Designing a small binder for DNA polymerase III subunit chi

Our target was the chi subunit of DNA polymerase III from Alphaproteobacteria, an accessory component of the bacterial replication machinery.

Target sequence: MKVRFYQLTSAPLGKVLPKLLEKIYEQRQRILVLCSNEETVQAFNEGLWTYRPTSFLPHGTSKEGDATNQPIWLSSKVEPLNGATVCVSIEPKKLEELSRFEVVVYLFESSRNAAFISLWQECQNKKIETVFWDQDVEGAWVEKVAAEVG

The starting binder, a helical protein of 64 residues: SKEEEFEKELEELLKNQPKSGELATEIQELIEEYFGGDEEKLIKMYAFAKKAWRETQLERKKNQ

A model of the two together, with the target as the first chain:
């Protein structure tokens, strides 16, 4: 299992998530997007169709069904019904619940980072291969070393 | 027309390939093959493809 942390300080989650998903999708990886509640699931479900006019990033939820045909599945539950090997979690779900994934990505705003920093520390204590990305004031990604996190 | 030809190929892809992960890539490639270089047309046909995809998924759900 590999774990990546993306802390958002300047760019909104709604702009970052589609770009991240495009990158993982281009690598031919199936994705579970894990949200805290159903309202958030359906907000991203719609937003992933409209974020750019010439994008085609097919995805679905329990509302659409047909999970085995969805490269991206969005849910409030850890149910990779599409066969996802990558979990992109905007919810601070415990590592134990996500152990089935080859890659776990935590994507979160700095204003609510406490639980995610605790997850980072757990990864360090368990010697899990991890990377922590933060944003500078212009929105560029900067890798943090362990002494800089938290 | 190019649009009619594309729409026919898109419908055939949606009917004949139920596994949408690989199908999504084929649809993107088809759109770019037909309309690459024409930004206005790309926008319209991506919108058409998104709608067609969503309608197809809902139809498959009804048959489950």
């Amino acid at each position: 299992m590999k774990v990546r942390f993306y802390q958002l300080t300047s760019a909104p989650l709604g702009k970052v998530l589609p770009k991240l998903l495009e990158k993982i999708y281009e690598q031919r990886q199936r994705i579970l997007v894990l949200c805290s509640n159903e309202e958030t699931v359906q907000a991203f479900n719609e937003g992933l169709w409209t974020y750019r006019p010439t994008s085609f990033l097919p995805h679905g939820t329990s509302k659409e069904g047909d999970a085995t045909n969805q490269p991206i599945w969005l849910s409030s539950k850890v149910e990779p019904l599409n066969g996802a090997t990558v979990c992109v979690s905007i919810e601070p779900k415990k590592l134990e619940e996500l152990s089935r994934f080859e890659v776990v990505v935590y994507l979160f705003e700095s204003s609510r980072n406490a639980a995610f920093i605790s997850l980072w520390q757990e990864c360090q204590n368990k010697k899990i291969e991890t990377v922590f990305w933060d944003q500078d004031v212009e929105g560029a990604w900067v890798e943090k070393v362990a002494a800089e996190v938290g | 027309s190019k649009e009619e030809e594309f729409e026919k190929e898109l419908e055939e892809l949606l009917k004949n390939q139920p596994k949408s992960g690989e199908l999504a890539t084929e649809i993107q490639e088809l759109i770019e093959e037909y309309f690459g270089g024409d930004e206005e047309k790309l926008i319209k046909m991506y919108a058409f493809a998104k709608k067609a995809w969503r309608e197809t998924q809902l139809e498959r759900k009804k048959n489950q």

The site centred on a target loop running from R52 to D66, flanked by Y25, W49, N69, Q70 and P71. It offered hydrophobic surface, exposed backbone and the acidic side chains E64 and D66, which the binder faced with its second and third helices. Every structure and binding outcome here was estimated by computation, and none was measured.

At each step, a script made a few swaps in the best binder so far, which we'll call the working design. Swaps always refer to binder residues.

1. We began with T25I+W53M, and predicted binding went down. In helix 2, I25 settled against target Y25, which threonine had only grazed. In helix 3, W53 had rested on target W49, F56 and P58, whereas methionine missed P58, and the pose shifted. A flexible chain may have covered that patch less well than a flat ring.

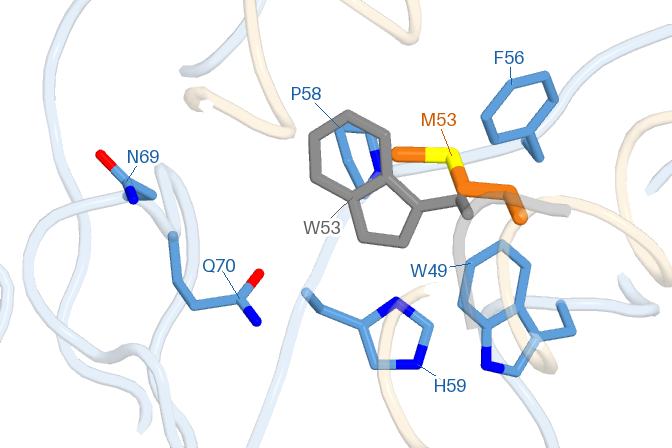
W53M near target W49, F56 and P58, with the old side chain gray, the new one orange and target residues blue. The close-ups each come from a single predicted structure, whose polar contacts are dashed; some don't hold up in repeat predictions, and the text doesn't count them.

2. Think of Q28W+Q57Y as a large downgrade to predicted binding. Binder Q28 had hydrogen-bonded to the backbone of target F56, and binder Q57 to target Q70. Bulky aromatics may have crowded these polar spots, but the variant could not be placed reliably, so its contacts were unknown.

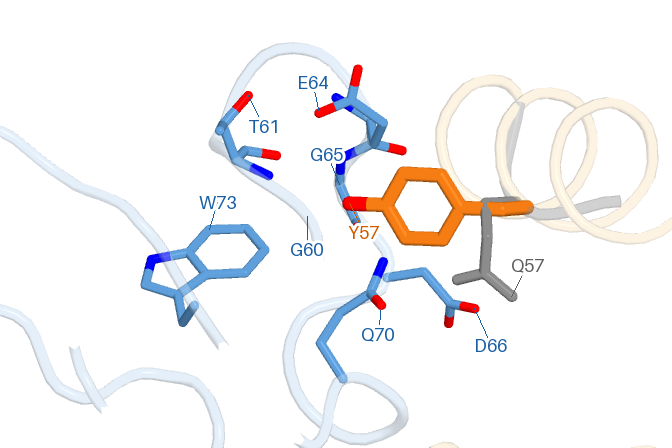
Q57Y, laid onto the earlier design's pose, near target E64, D66 and Q70.

3. With I27G+K61R+Q64L, expected affinity fell below that of the working design. R61 preserved lysine's hydrogen bonds to the backbone of target S62 and K63, and L64 gave up only a faint contact with target D66. G27 lost isoleucine's packing on target F56, the likeliest cost, especially as glycine tends to loosen helices.

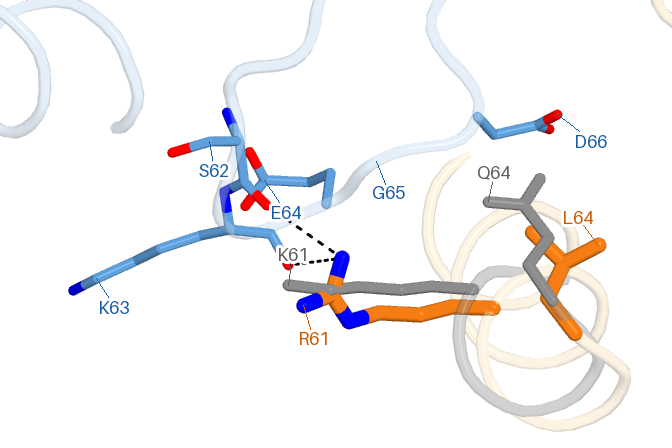
K61R and Q64L beside the target stretch from S62 to D66.

4. For E39W+Q57K, the predicted direction was steeply downward. W39 leaned on target T54, and K57 traded the hydrogen bond to target Q70 for a salt bridge with target D66. Meanwhile, binder Q28 lost its bond to the target backbone. The new contacts apparently did not repay those losses.

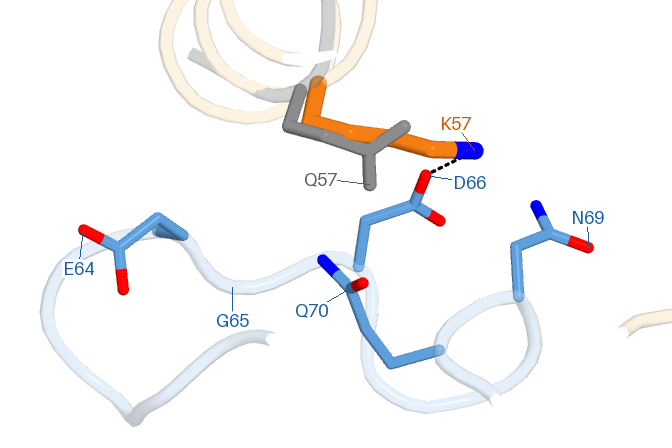
Q57K near target D66, N69 and Q70.

5. S20N+A24Y+R60P was a downgrade to modelled binding. N20 lost a marginal contact with target P71, while Y24 reached that proline and kept alanine's contacts with target Y25, F56 and P58. P60 gave up the salt bridge to target D66, and binder K61 lost its bond to target K63. Proline, lacking a backbone NH, may have disturbed the end of helix 3.

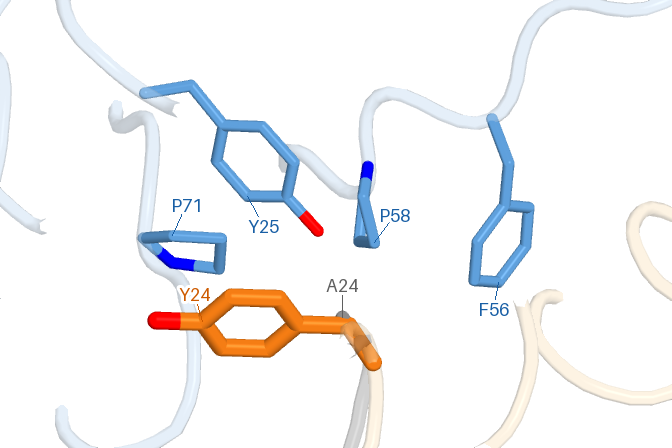
A24Y among target Y25, F56, P58 and P71.

6. A24I+E39R left predicted affinity greatly diminished. I24 added packing on target P71 and bonded through its backbone to target Y25, while R39 stayed as peripheral as glutamate had been. These contacts did not explain the drop, though both larger residues at binder position 24 had now appeared in poorer designs.

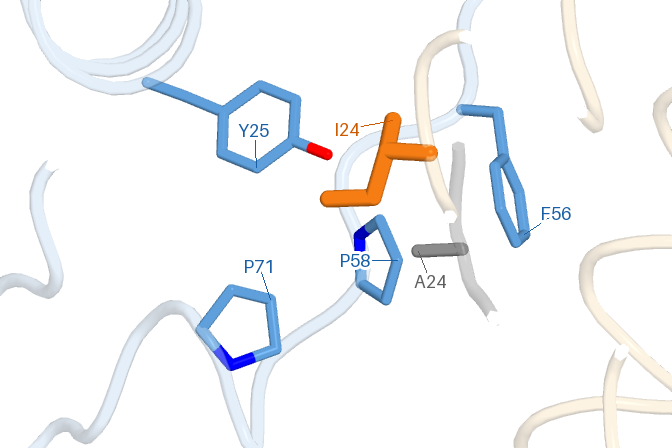
A24I beside target Y25, F56, P58 and P71.

7. For Q57R+R60M, predicted binding moved upward, and this became the working design. Where glutamine had bonded to target Q70, R57 lay along target D66, N69 and Q70. It took over the D66 salt bridge from binder position 60, where methionine still packed. Binder W53 also gained a bond to the backbone of target H59, although binder Q28 lost its own backbone bond. Lysine had made the same bridge in step 4, so arginine's broad, flat tip may have mattered more than charge alone.

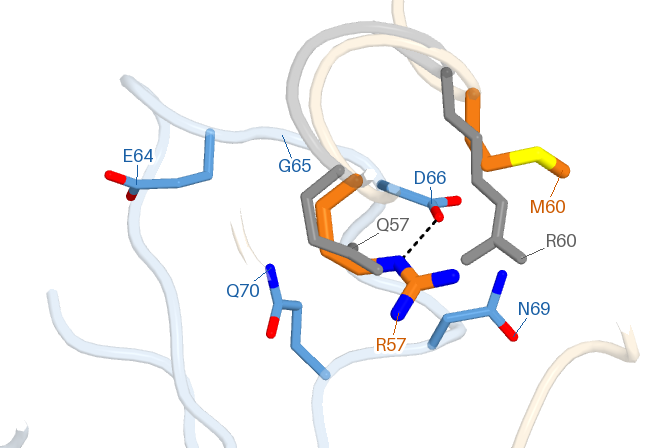
Q57R and R60M near target D66, N69 and Q70.

8. Consider I27V+L42F a major downgrade to expected binding. Binder I27 had pressed on target F56, while binder L42 had only skimmed target T54. Shortening one and enlarging the other may have upset the fit between helices 2 and 3, but no trustworthy pose emerged to test that idea.

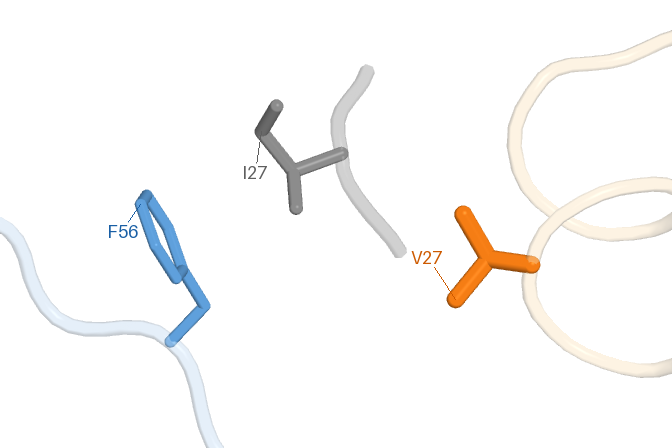
I27V, laid onto the earlier design's pose, beside target F56.

9. With K19V+R54Q, computed affinity improved, and both swaps were carried forward. In the loop before helix 2, V19 packed on target N69, where lysine had made no lasting contact. Q54 stayed against target W49 but gave up arginine's salt bridges to target E46 and E64, along with its uncomfortable closeness to positively charged target K63. The new packing, the relieved repulsion or both may have outweighed the lost bridges.

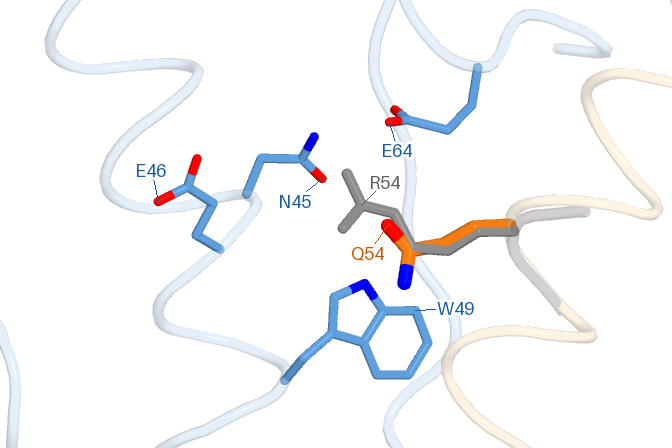
R54Q near target E46, W49 and E64.

10. T25I+E33K sent predicted binding downward. I25 only brushed target Y25, and binder position 33 stayed out of contact. Elsewhere, packing on target F56 and P58 grew, but binder E22 lost its salt bridge to target R28, and hydrogen bonds to target Y25 and H59 disappeared. Any harm was probably indirect.

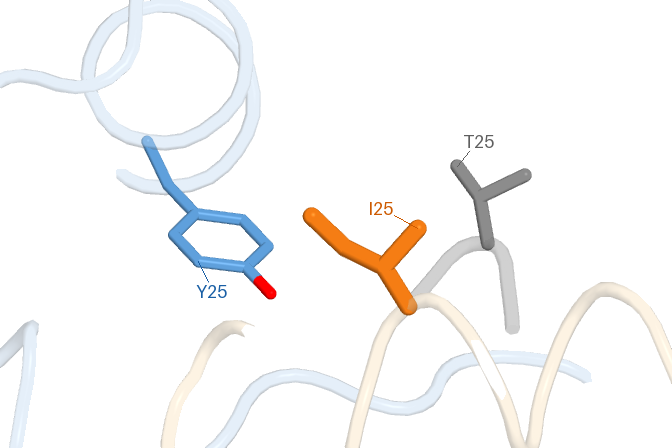
T25I beside target Y25.

11. K50L+L58M amounted to a severe downgrade in modelled binding, with no dependable pose. Binder L58 had been peripheral, but binder K50 had lain on target W49 and hydrogen-bonded to the backbone of target W49, R52, P53 and S55. Leucine has no amino group to offer those carbonyls, which made it the likelier cause.

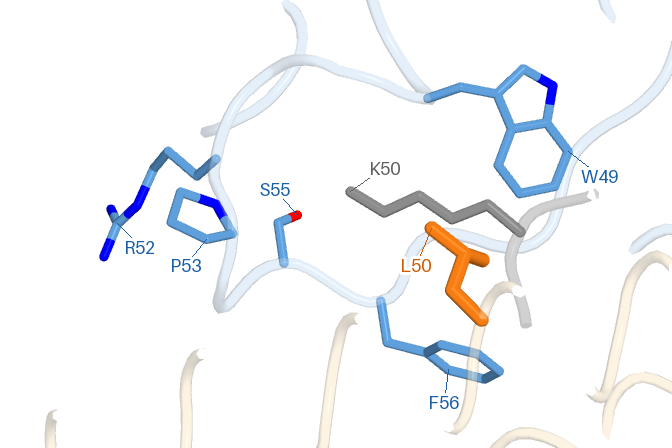
K50L among target W49, R52, P53, S55 and F56.

12. After P18D+R57L+Q64N, expected affinity was far below that of the working design. L57 lost the salt bridge to target D66 and most of arginine's packing. N64 dropped glutamine's hydrogen bond to that same aspartate, and D18 lost a slight contact with target N69. Removing polar partners from this acidic stretch plausibly drove the decline.

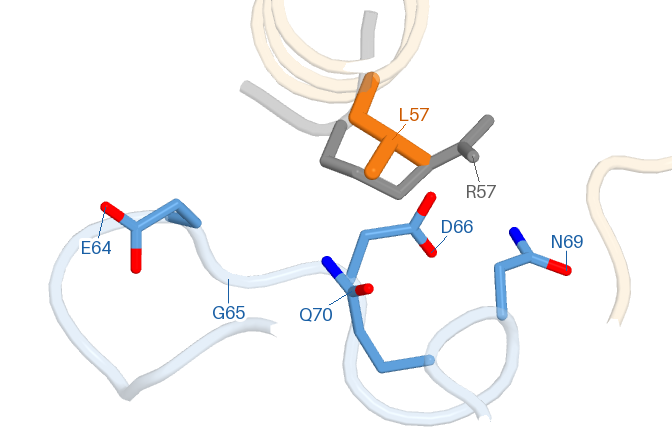
R57L near target D66, N69 and Q70.

13. For T25I+W53F, predicted binding stayed about level, and the working design stood. I25 remained marginal. F53 lost tryptophan's hydrogen bonds to target H59 and Q70 but still covered target W49, F56 and P58, while binder S20 and G21 engaged target N69. Beside methionine in step 1, albeit in a different background, this suggested that an aromatic ring mattered more than tryptophan's NH.

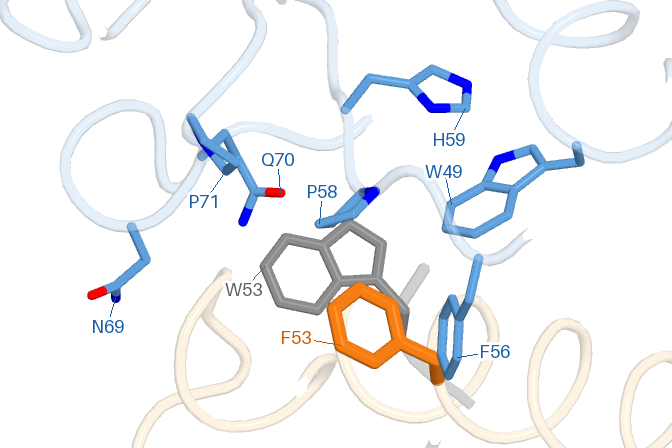
W53F near target W49, F56, P58 and H59.

14. Think of L23V+R57I as a steep downgrade to computed binding. V23 no longer reached target F56 and P58. I57 touched target E64 but abandoned target D66, N69 and Q70. Both new residues are short and branch near the backbone, so lost reach and poorer helix formation may each have contributed.

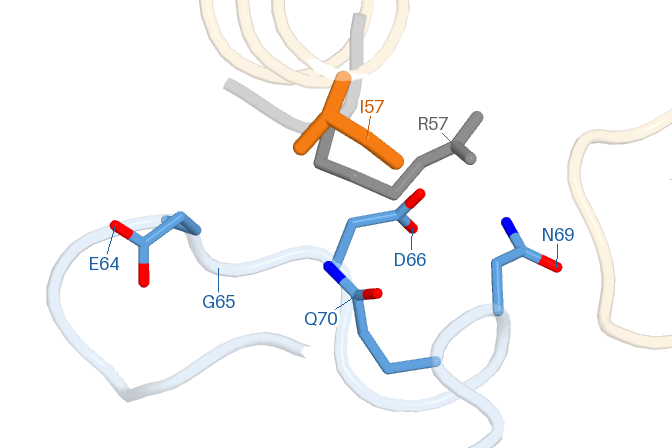
R57I near target E64, D66, N69 and Q70.

15. L13K+M45Y+W53F raised predicted affinity and became the working design. Neither binder position 13, in helix 1, nor 45, in helix 3, held a contact with the target before or after. F53 again covered target W49, F56 and P58, while binder V19 and G21 formed backbone hydrogen bonds to target Q70 and N69, respectively. Since W53F had been part of a neutral step, the other swaps may have helped through the binder's fold, though none was tested alone.

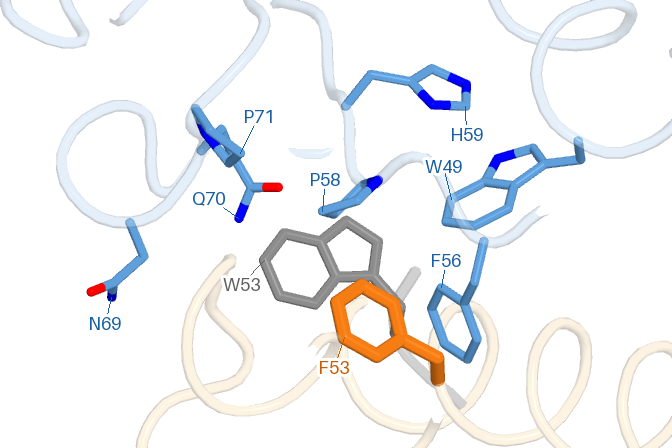
W53F among target W49, F56, P58, N69 and Q70.

16. With Y46F+R57K, predicted binding turned sharply downward. F46 packed on target T54, S55 and F56 just as tyrosine had. R57 had by now come to lie on target E64, bonding to target Q70 and the H59 backbone, and lysine did likewise. Binder Q54 lost a bond to target W49, but others appeared, so the contacts left the size of this loss unexplained.

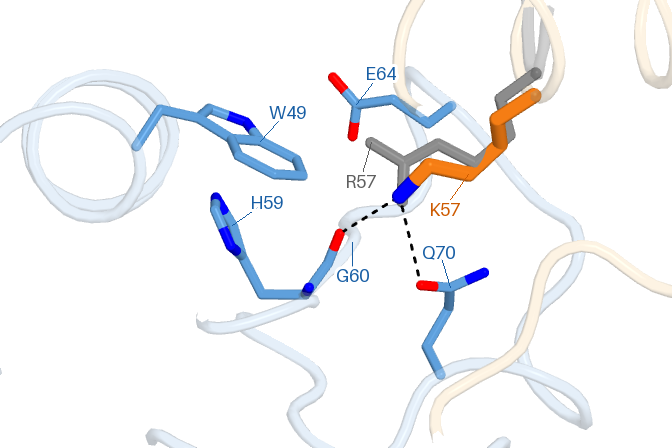
R57K near target H59, E64 and Q70.

17. G21M+K50A came out as a large downgrade to expected binding, and its placement was uncertain. Binder G21 had sat backbone to backbone with target N69, an approach that methionine might obstruct. Alanine at binder position 50 could supply neither lysine's reach nor its hydrogen bonds.

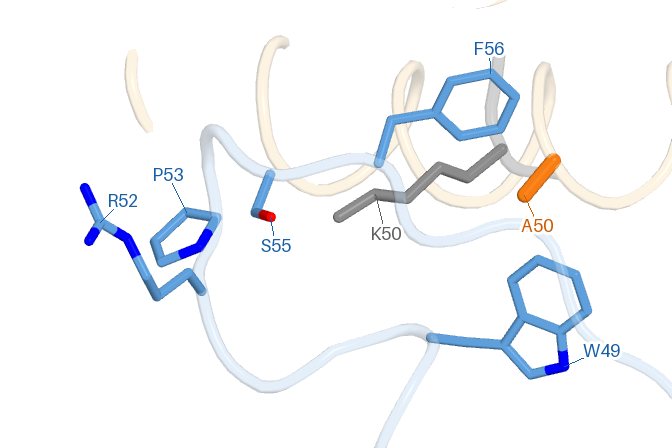
K50A near target W49, S55 and F56.

18. K50F+K61L left modelled affinity far lower, again without a credible pose. Both binder lysines had bonded to the target backbone, K50 at W49 and S55, and K61 at S62 and K63. Hydrophobic replacements would presumably have left those carbonyls without partners.

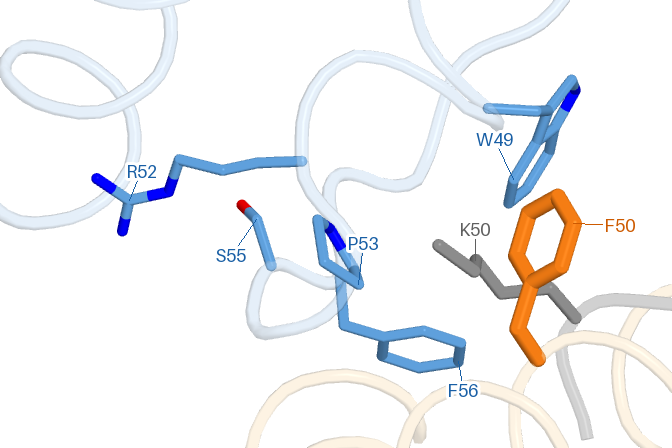
K50F beside target W49, R52, S55 and F56.

19. For K50R+R57L, the predicted direction was strongly downward. R50 kept lysine's contacts and added a bond to the backbone of target P53, suggesting that a long, positive side chain could still hold the pose. L57 stayed on target E64 but lost the bonds to target H59 and Q70. That made leucine the stronger suspect, without clearing R50.

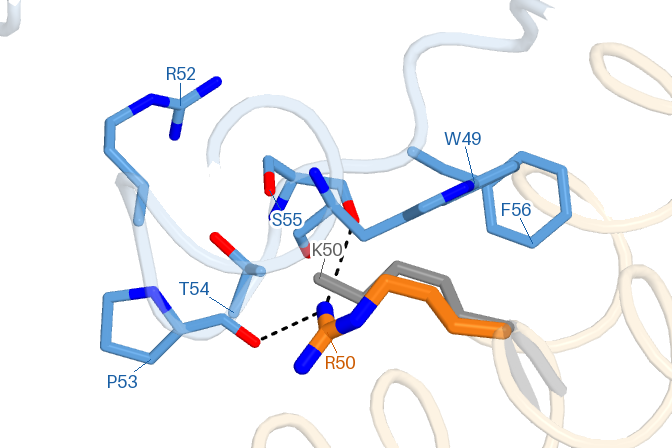
K50R near target W49, P53, S55 and F56.

The best design overall came from step 15 and carried L13K+K19V+M45Y+W53F+R54Q+Q57R+R60M. It was predicted to bind far better than the starting binder, with a confidently modelled interface.

Final sequence: SKEEEFEKELEEKLKNQPVSGELATEIQELIEEYFGGDEEKLIKYYAFAKKAFQETRLEMKKNQ

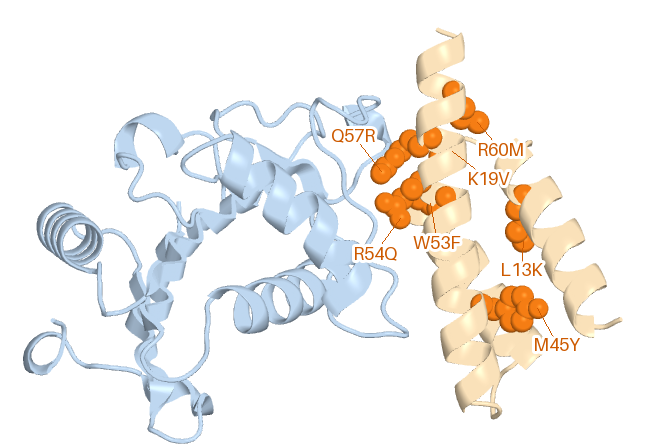
The whole final complex, with the target pale blue, the binder pale orange and side chains that differ from the start as orange spheres.

So what did this target want? The predictions favored a hydrophobic centre on target W49, F56 and P58, covered by an aromatic ring at binder position 53 and supported by binder A24, I27 and Y46, with binder I43 on target P53. Around it they favored hydrogen-bond donors for the target's exposed backbone: glutamine at binder position 28, lysines at 50 and 61, and arginine at 57. At the edges, the best design used neutral Q54 against target W49, and its V19, S20 and G21 lay close to target N69 and Q70.

Because swaps always came in groups, the cautions were inferences too. The predictions argued against hydrophobic residues at binder positions 50 and 57, against replacing R57 even with lysine, against enlarging A24 or shortening I27, and against proline late in helix 3. An extra contact or salt bridge was no guarantee of better predicted binding.